Researcher: The target is a putative pterin-4-alpha-carbinolamine dehydratase, with this sequence: MPDLLSDGEIEKALKGMDGWSHDDVYHWLFKDFSFDNFGSAVTFVNRIAEIAEEMNHHPDILIFAYSSVKITTTTHDANGITNKDIALAESIEILISG

The starting binder is an antibody Fv: VH: QVQLQESGPGLVKPSETLSLTCTVSGFSDDFYQVHWVRQAPGKGLEWLGVINLNGKTSYNTPFTSRLTISVDTSKNQFSLKLSSVTAADTAVYYCARQYLVYIDHWGQGTLVTVSS VL: EIVLTQSPDFQSVTPKEKVTITCRASQSVLSNLHWYQQKPDQSPKLLIKHASKLASGIPSRFSGSGSGTDFTLTINSLEAEDAATYYCQQFYKRLSTFGQGTKLEIK

The predicted pose of the binder on its target:
Amino acid sequence: MPDLLSDGEIEKALKGMDGWSHDDVYHWLFKDFSFDNFGSAVTFVNRIAEIAEEMNHHPDILIFAYSSVKITTTTHDANGITNKDIALAESIEILISG
Amino acid sequence: QVQLQESGPGLVKPSETLSLTCTVSGFSDDFYQVHWVRQAPGKGLEWLGVINLNGKTSYNTPFTSRLTISVDTSKNQFSLKLSSVTAADTAVYYCARQYLVYIDHWGQGTLVTVSS
Amino acid sequence: EIVLTQSPDFQSVTPKEKVTITCRASQSVLSNLHWYQQKPDQSPKLLIKHASKLASGIPSRFSGSGSGTDFTLTINSLEAEDAATYYCQQFYKRLSTFGQGTKLEIK
């Protein structure tokens, strides 16, 4: 529980991260991403996998609708959202934008 | 492996435009970005800006009125233009590749001197 | 803008000494802070990523720690080749900054 973020802390962290949502029933952060084709979606997934391994924090990853990707992250040990989830979401935003 | 090579004039006159090119090889992934960073003689690193492969840019605030970064993906070339230069713009200019969320490769740098 | 302030600016060091360099961010960057080494007349080189993970090929005498605003780079047993300038760097909301640098010289 030491790392668990409050709903207010989560809301503050998500300001400026367009498209990220918090599900406070299941304690998830999630966002959908769209790509031009399936190959680009798969490449994105592989880069997220590398980030997840380096940070030792792994999201759920779903490729759907041909070239869309849903990323979902939570901290199971804390039963909620921690700075690990926020850091992962921020890293994904850094990956895809300048 | 990944290589970055800066090229351009080493001497630029005051008030003119500094123009550099960075050629990148050894990586054609959709998810890298190129940063421009400079270092005045004897000074620290100063971040100038970044561009992704779609041409989206972000510039360090003091440079927004003078700096243009662009990309030609067909040539794997990134360009920097800095207008209205003064002696304060004398520096070694680096291009550098961002992989994932950090810079993993730097060019060798090119010295640009602004002098009459 | 996030300002990164390093300490010290300069340190004269003896081989085999333990050396500690700090980087303080003006606001939290979580673990998104990276360290670079720049030897004289060379380009910078990635040293530590995500505050604490060694980059490929970096000797284990280097380590990094911290999160949020306070970060530390440690060289456990300094070697002569470690004489260099060290920079911390962050990315936040499409803007990046470097610390002002910490120069280590051999006594």
């Amino acid at each position: 529980m030491p790392d668990l973020l409050s709903d207010g802390e989560i809301e503050k962290a998500l300001k400026g991260m367009d498209g990220w949502s918090h599900d406070d029933v299941y304690h998830w952060l999630f966002k959908d991403f769209s790509f031009d084709n399936f190959g680009s979606a798969v490449t994105f997934v592989n880069r997220i996998a590398e980030i997840a391994e380096e940070m030792n924090h792994h999201p759920d990853i779903l490729i759907f609708a041909y070239s869309s990707v849903k990323i979902t992250t939570t901290t199971h040990d804390a039963n909620g959202i921690t700075n690990k989830d926020i850091a992962l979401a921020e890293s994904i935003e850094i990956l895809i934008s300048g | 492996q990944v290589q970055l090579q800066e090229s351009g004039p080493g001497l630029v006159k005051p008030s003119e435009t500094l123009s550099l090119t960075c050629t990148v090889s050894g990586f054609s992934d959709d998810f890298y970005q190129v940063h421009w960073v400079r270092q005045a003689p004897g000074k620290g690193l100063e971040w100038l800006g970044v561009i992704n492969l779609n041409g989206k840019t972000s510039y360090n605030t003091p440079f927004t009125s003078r700096l243009t970064i662009s990309v030609d993906t067909s040539k794997n070339q990134f360009s920097l233009k800095l207008s209205s230069v003064t002696a304060a713009d004398t520096a070694v200019y680096y291009c550098a590749r961002q992989y994932l969320v950090y810079i993993d490769h730097w060019g060798q740098g090119t010295l640009v001197t602004v002098s009459s | 803008e996030i300002v990164l302030t390093q300490s010290p600016d300069f340190q004269s060091v003896t081989p085999k000494e333990k050396v500690t360099i700090t980087c303080r961010a003006s606001q939290s960057v979580l673990s998104n802070l990276h360290w670079y080494q720049q030897k004289p007349d060379q380009s910078p080189k990635l040293l530590i990523k995500h505050a604490s993970k060694l980059a490929s090929g970096i000797p284990s005498r280097f380590s990094g720690s911290g999160s949020g605003t306070d970060f530390t780079l440690t060289i456990n047993s300094l070697e002569a080749e470690d004489a260099a300038t060290y920079y911390c760097q962050q990315f936040y909301k499409r803007l990046s900054t470097f610390g002002q640098g910490t120069k280590l010289e051999i006594k």

Where does it sit?

Modeller: Across two target helices, one running through Phe44, Arg47 and Glu54, the other through Glu90 and Ile94 toward the terminal Gly98. All structures and effects on binding here are computational predictions, with nothing measured. Numbering is sequential along each chain. Binder residues carry VH or VL, and unprefixed residues are the target's.

Researcher: Would the first trial, VH F31Y with VH Y99K, make the binder better?

Modeller: Probably not; it looks worse. In CDR-H1, VH Phe31 nestles against Phe35, Thr43, Phe44, Arg47 and Leu95, while tyrosine keeps only Thr43 and Arg47. In CDR-H3, lysine loses VH Tyr99's hydrogen bond to Glu50, and the salt bridge from VH Asp29 to Arg47 also goes. A hydroxyl may suit that greasy patch poorly, but either edit could be responsible.

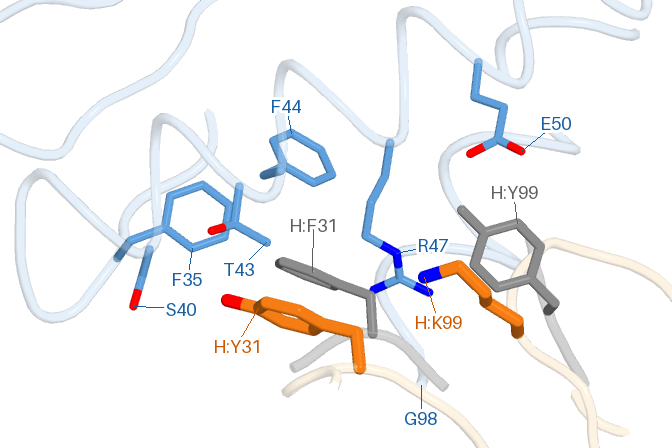
VH F31Y and Y99K near Phe35, Phe44, Arg47 and Glu50, with old side chains gray, new ones orange and target residues blue. Here and below, any dashes link polar atoms that lie close in one sampled model; only those that persist from model to model count as bonds in the text.

Researcher: I'm thinking about VL S31L. Is it worth it?

Modeller: Not for binding; no change is expected. This CDR-L1 serine grazes Met55 and Ala87, and leucine only brushes Met55, so the extra hydrophobic surface seems to find little use.

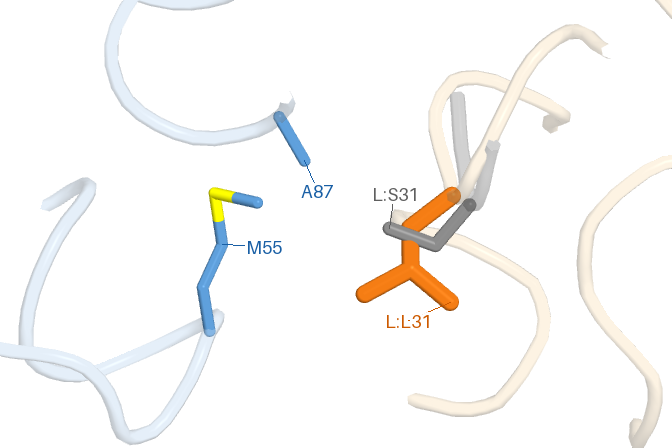
VL S31L beside target Met55 and Ala87.

Researcher: In what direction, if any, would VH D30E move binding?

Modeller: Upward, by prediction. The CDR-H1 aspartate hardly reaches Ser40, whereas glutamate hydrogen-bonds to it. One more methylene probably brings the same charge within range. VL Arg94 also gains packing against Ser97. This becomes the working design, on which further edits are made.

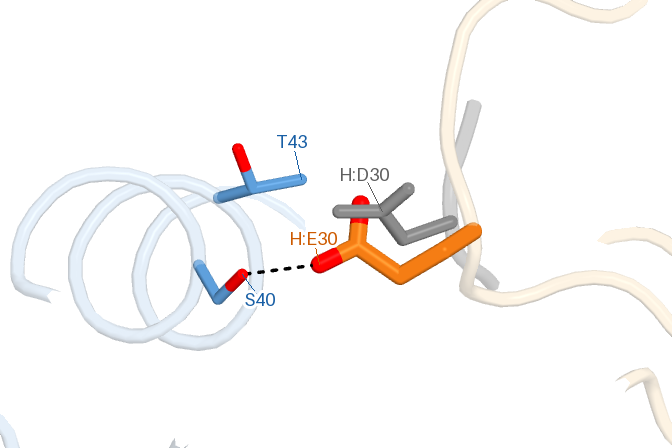
VH D30E beside target Ser40 and Thr43.

Researcher: Does combining VH E30L, F31L and Y102L with VL Y92V hurt or help?

Modeller: It hurts predicted binding badly. The old side chains supply hydrogen bonds to Ser40 and Glu54, and aromatic packing around Phe44 and on Glu90. The variant cannot be placed reliably, so its contacts are unknown. Aliphatic side chains cannot make those hydrogen bonds, which may contribute, but no single edit can be blamed.

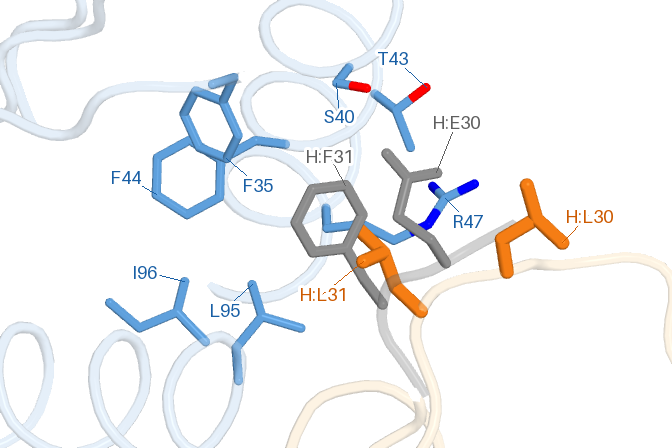
VH F31L and E30L near target Phe35, Ser40 and Phe44.

Researcher: Would VH I103L improve the binder?

Modeller: Probably not; it looks unchanged. Neither isomer makes a lasting target contact from this CDR-H3 position. VH Phe31 loses its packing against Arg47 at no apparent cost, and the working design keeps isoleucine.

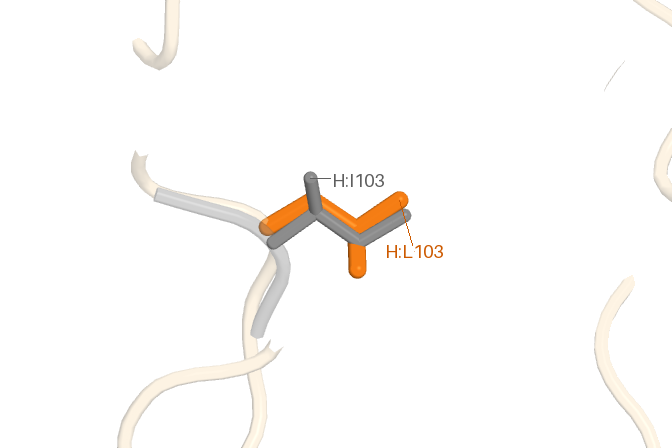
VH I103L, with no target residue close enough to draw.

Researcher: Is VL H50V worth making?

Modeller: Probably not; binding is predicted to fall. In CDR-L2, VL His50 hydrogen-bonds to Glu54 and lies against both it and Met55. Valine only skims them, presumably because it is shorter and has no polar group to offer the carboxylate.

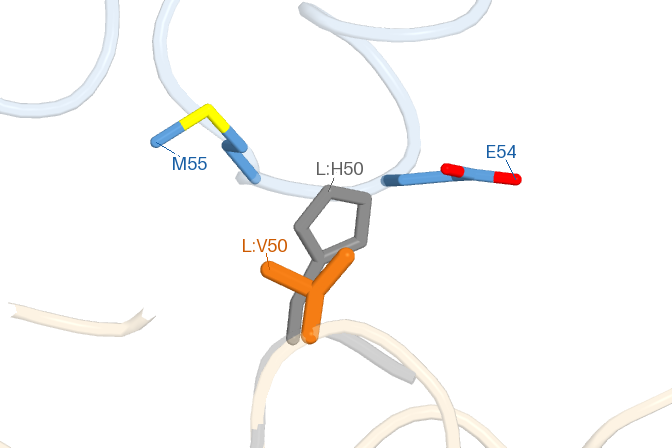
VL H50V beside target Glu54 and Met55.

Researcher: Which way would binding go with VH D29W, L100W and Y102K plus VL L30Y?

Modeller: Sharply downward, in the prediction. Beforehand, VH Asp29 pairs with Arg47, VH Leu100 rests on Arg47, Glu50 and Ile51, VH Tyr102 hydrogen-bonds to Glu54, and VL Leu30 covers Asn83, Ile86 and Ala87. Afterward, no dependable binding arrangement emerges. The larger rings might crowd the helices, but that cannot be separated from removing the polar partners.

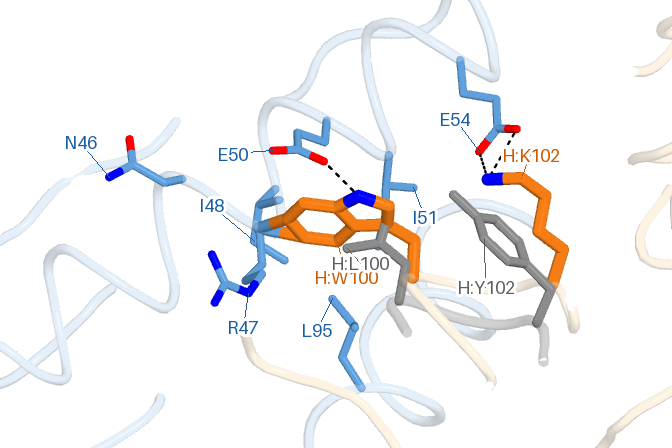
VH L100W and Y102K near target Arg47, Glu50, Ile51 and Glu54.

Researcher: Say whether VL R94L hurts or helps.

Modeller: Neither, as modelled. The CDR-L3 arginine hydrogen-bonds to Ser97's side chain and backbone. Leucine gives up those bonds and leans on Ile94 and Ser97, while VH Val50 picks up Gly98. New packing may offset the lost polar contacts. Arginine stays.

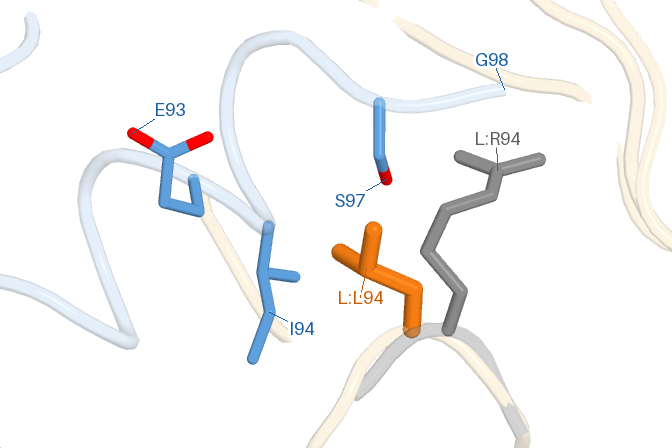
VL R94L near target Ile94, Ser97 and Gly98.

Researcher: Would VH L100N make a better binder?

Modeller: Probably not; the prediction is worse. This CDR-H3 leucine spans Arg47, Glu50 and Ile51. Asparagine keeps Ile51 and hydrogen-bonds to Arg47, as the backbone of VH Phe31 now does, but its packing on Arg47 and Glu50 is gone. Charged residues have nonpolar stems, and covering them seems worth more here than the added bonds.

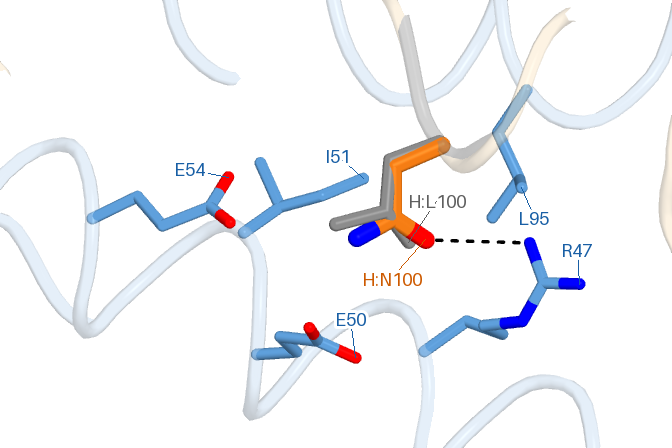
VH L100N beside target Arg47, Glu50 and Ile51.

Researcher: What about VH F31T with VH K56Y? Worth it?

Modeller: Probably not; a large drop in binding is predicted. Threonine abandons VH Phe31's whole patch, apart from a glancing touch on Arg47, and VH Glu30 loses its bond to Ser40. In CDR-H2, VH Lys56 only grazes Gly98, and tyrosine finds no steady partner. The missing phenyl ring is the likelier cause, though this trial does not isolate it.

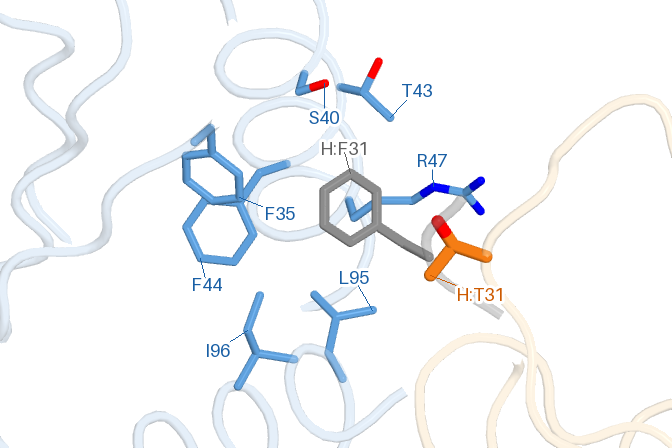
VH F31T near target Phe35, Thr43, Phe44 and Arg47.

Researcher: Where would VL L30F with VL R94E take binding?

Modeller: Downward, according to the model. In CDR-L1, phenylalanine meets the same Asn83, Ile86 and Ala87 as leucine. Glutamate loses the arginine's hydrogen bonds and scarcely reaches Ser97. A negative charge may be unwelcome near the target's C-terminus, although the bulkier ring could also matter.

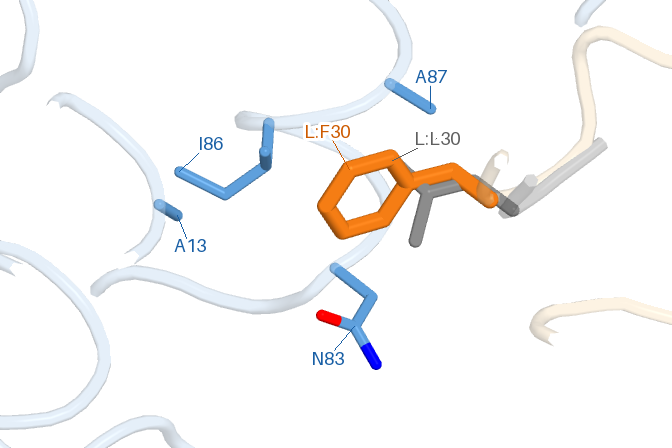
VL L30F beside target Asn83, Ile86 and Ala87.

Researcher: Do VL F91S and Y92L together hurt or help?

Modeller: They help predicted binding, and both join the working design. In CDR-L3, serine gives up most of the phenylalanine's contact with Ile94, while leucine rests on Glu90 as tyrosine does. The gains lie elsewhere: VH Gln33 adds hydrogen bonds to the backbone of Leu95 and Gly98, and VH Asn52 to that of Ile96. Smaller side chains may let the target's tail settle against VH, but the credit belongs to the pair.

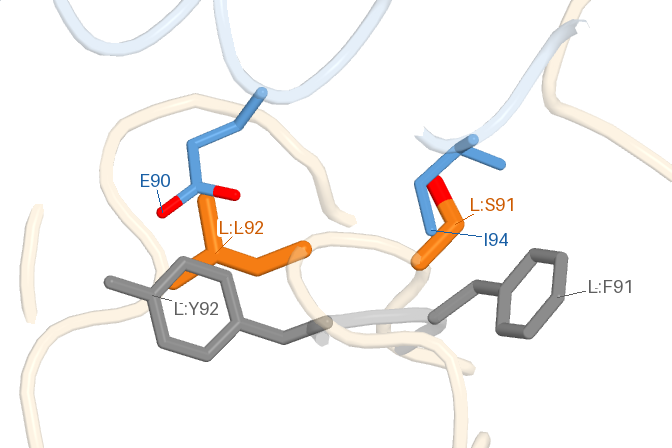
VL Y92L and F91S beside target Glu90 and Ile94.

Researcher: Would VL K53V make the binder better?

Modeller: Probably not; it looks about the same and is not kept. The CDR-L2 lysine lies against Glu54 without a salt bridge, and valine barely reaches it. Glu54 has other partners, including VL Lys49, which may make this contact dispensable.

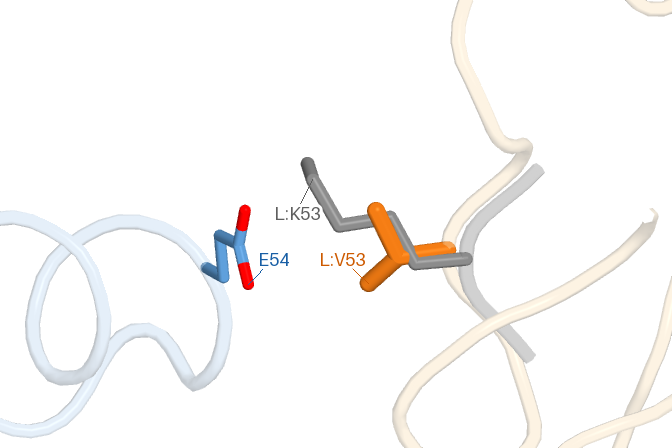
VL K53V beside target Glu54.

Researcher: Are VH F31Y, L100W and Y102L with VL L30V worth a trial?

Modeller: Probably not; binding is expected to fall steeply. The original residues cover the Phe44 patch, Ile51, Glu54 and Ile86, and the variant has no trustworthy placement to compare with. Each VH edit also appears in an earlier unfavorable combination, but never alone, so their shares remain unclear.

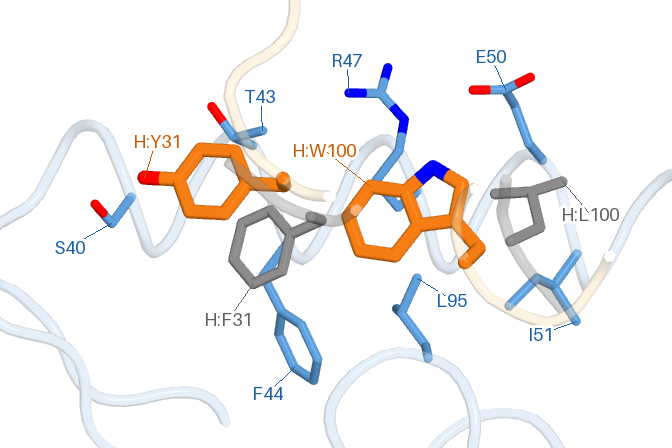
VH F31Y and L100W, laid onto the earlier design's pose, near target Phe44, Arg47 and Ile51.

Researcher: In what direction, if any, would VH S58T, I103L and D104Q with VL L95P move binding?

Modeller: Upward in the prediction, so all four enter the working design. Threonine in CDR-H2 keeps serine's hydrogen bond to the Gly98 backbone. The other three positions, in CDR-H3 and CDR-L3, have no stable target contact before or after. VL Arg94 gains packing on Ile94 and a bond to Ser97, and VH Asn52 shifts its bond from the backbone of Ile96 to that of Ser97. Meanwhile VH Phe31 and VH Tyr99 lose contacts with Arg47. Altered loop shape, perhaps stiffening by proline, is plausible, but the contacts do not settle the cause.

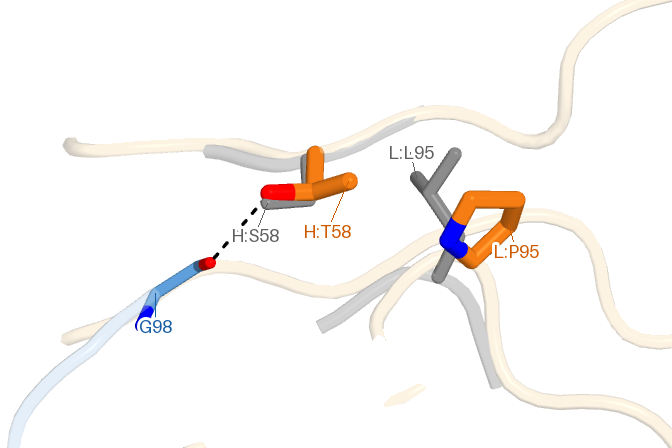
VH S58T and VL L95P with target Gly98.

Researcher: Does VH K56S hurt or help?

Modeller: Neither is predicted. Lysine only brushes Ser97 and Gly98, and serine only Gly98, so there seems little to lose. VH Gln33 and VH Asn52 switch backbone partners nearby, and the working design keeps lysine.

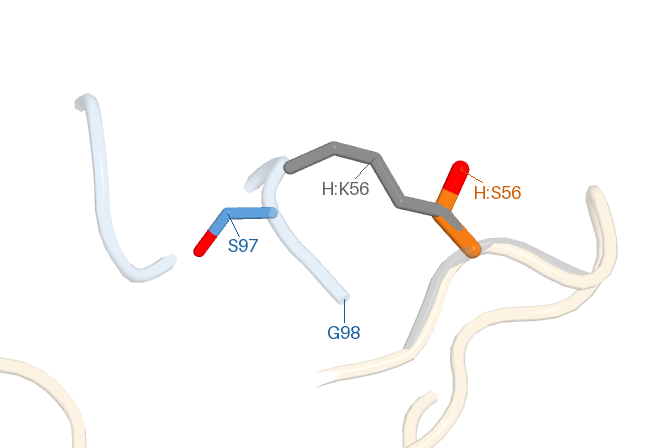
VH K56S near target Ser97 and Gly98.

Researcher: Which design comes out best overall?

Modeller: The one carrying VH D30E, S58T, I103L and D104Q with VL F91S, Y92L and L95P. It is predicted to bind far better than the start, with a confidently modelled interface.

Its sequence is: VH: QVQLQESGPGLVKPSETLSLTCTVSGFSDEFYQVHWVRQAPGKGLEWLGVINLNGKTTYNTPFTSRLTISVDTSKNQFSLKLSSVTAADTAVYYCARQYLVYLQHWGQGTLVTVSS VL: EIVLTQSPDFQSVTPKEKVTITCRASQSVLSNLHWYQQKPDQSPKLLIKHASKLASGIPSRFSGSGSGTDFTLTINSLEAEDAATYYCQQSLKRPSTFGQGTKLEIK

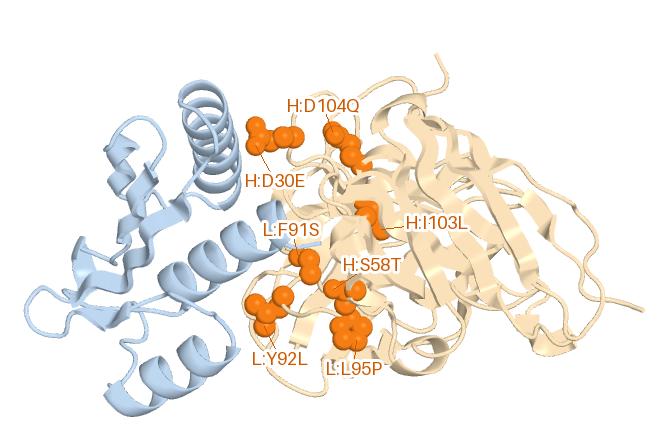
The whole final complex, with the target pale blue, the binder pale orange and side chains that differ from the start as orange spheres.

Researcher: So what does this target want from a binder?

Modeller: Along the first helix, the predictions favor phenylalanine at VH 31 against Phe35 and Phe44, leucine at VH 100 over Ile51, and an acid at VH 30 long enough to reach Ser40. They favor polar partners for Glu54, most clearly VL His50, alongside VH Tyr102 and VL Lys49. VH Asp29 pairs with Arg47 and VH Tyr99 with Glu50, though the evidence for VH 29, 31, 99 and 102 comes only from combined edits.

Along the terminal helix, they favor compact hydrophobic packing from VL Leu30 and VH Val101, the smaller serine and leucine pair at VL 91 and 92, and hydrogen bonds to the target's backbone from VH Gln33, VH Asn52, VH Thr58 and VH Gln98. VL 94 accepts arginine or leucine.

They argue against a small polar residue at VH 100, a short nonpolar one at VL 50, phenylalanine at VL 30 paired with an acid at VL 94, and combinations that replace VH Phe31 or put tryptophan at VH 100 while removing VH Tyr102.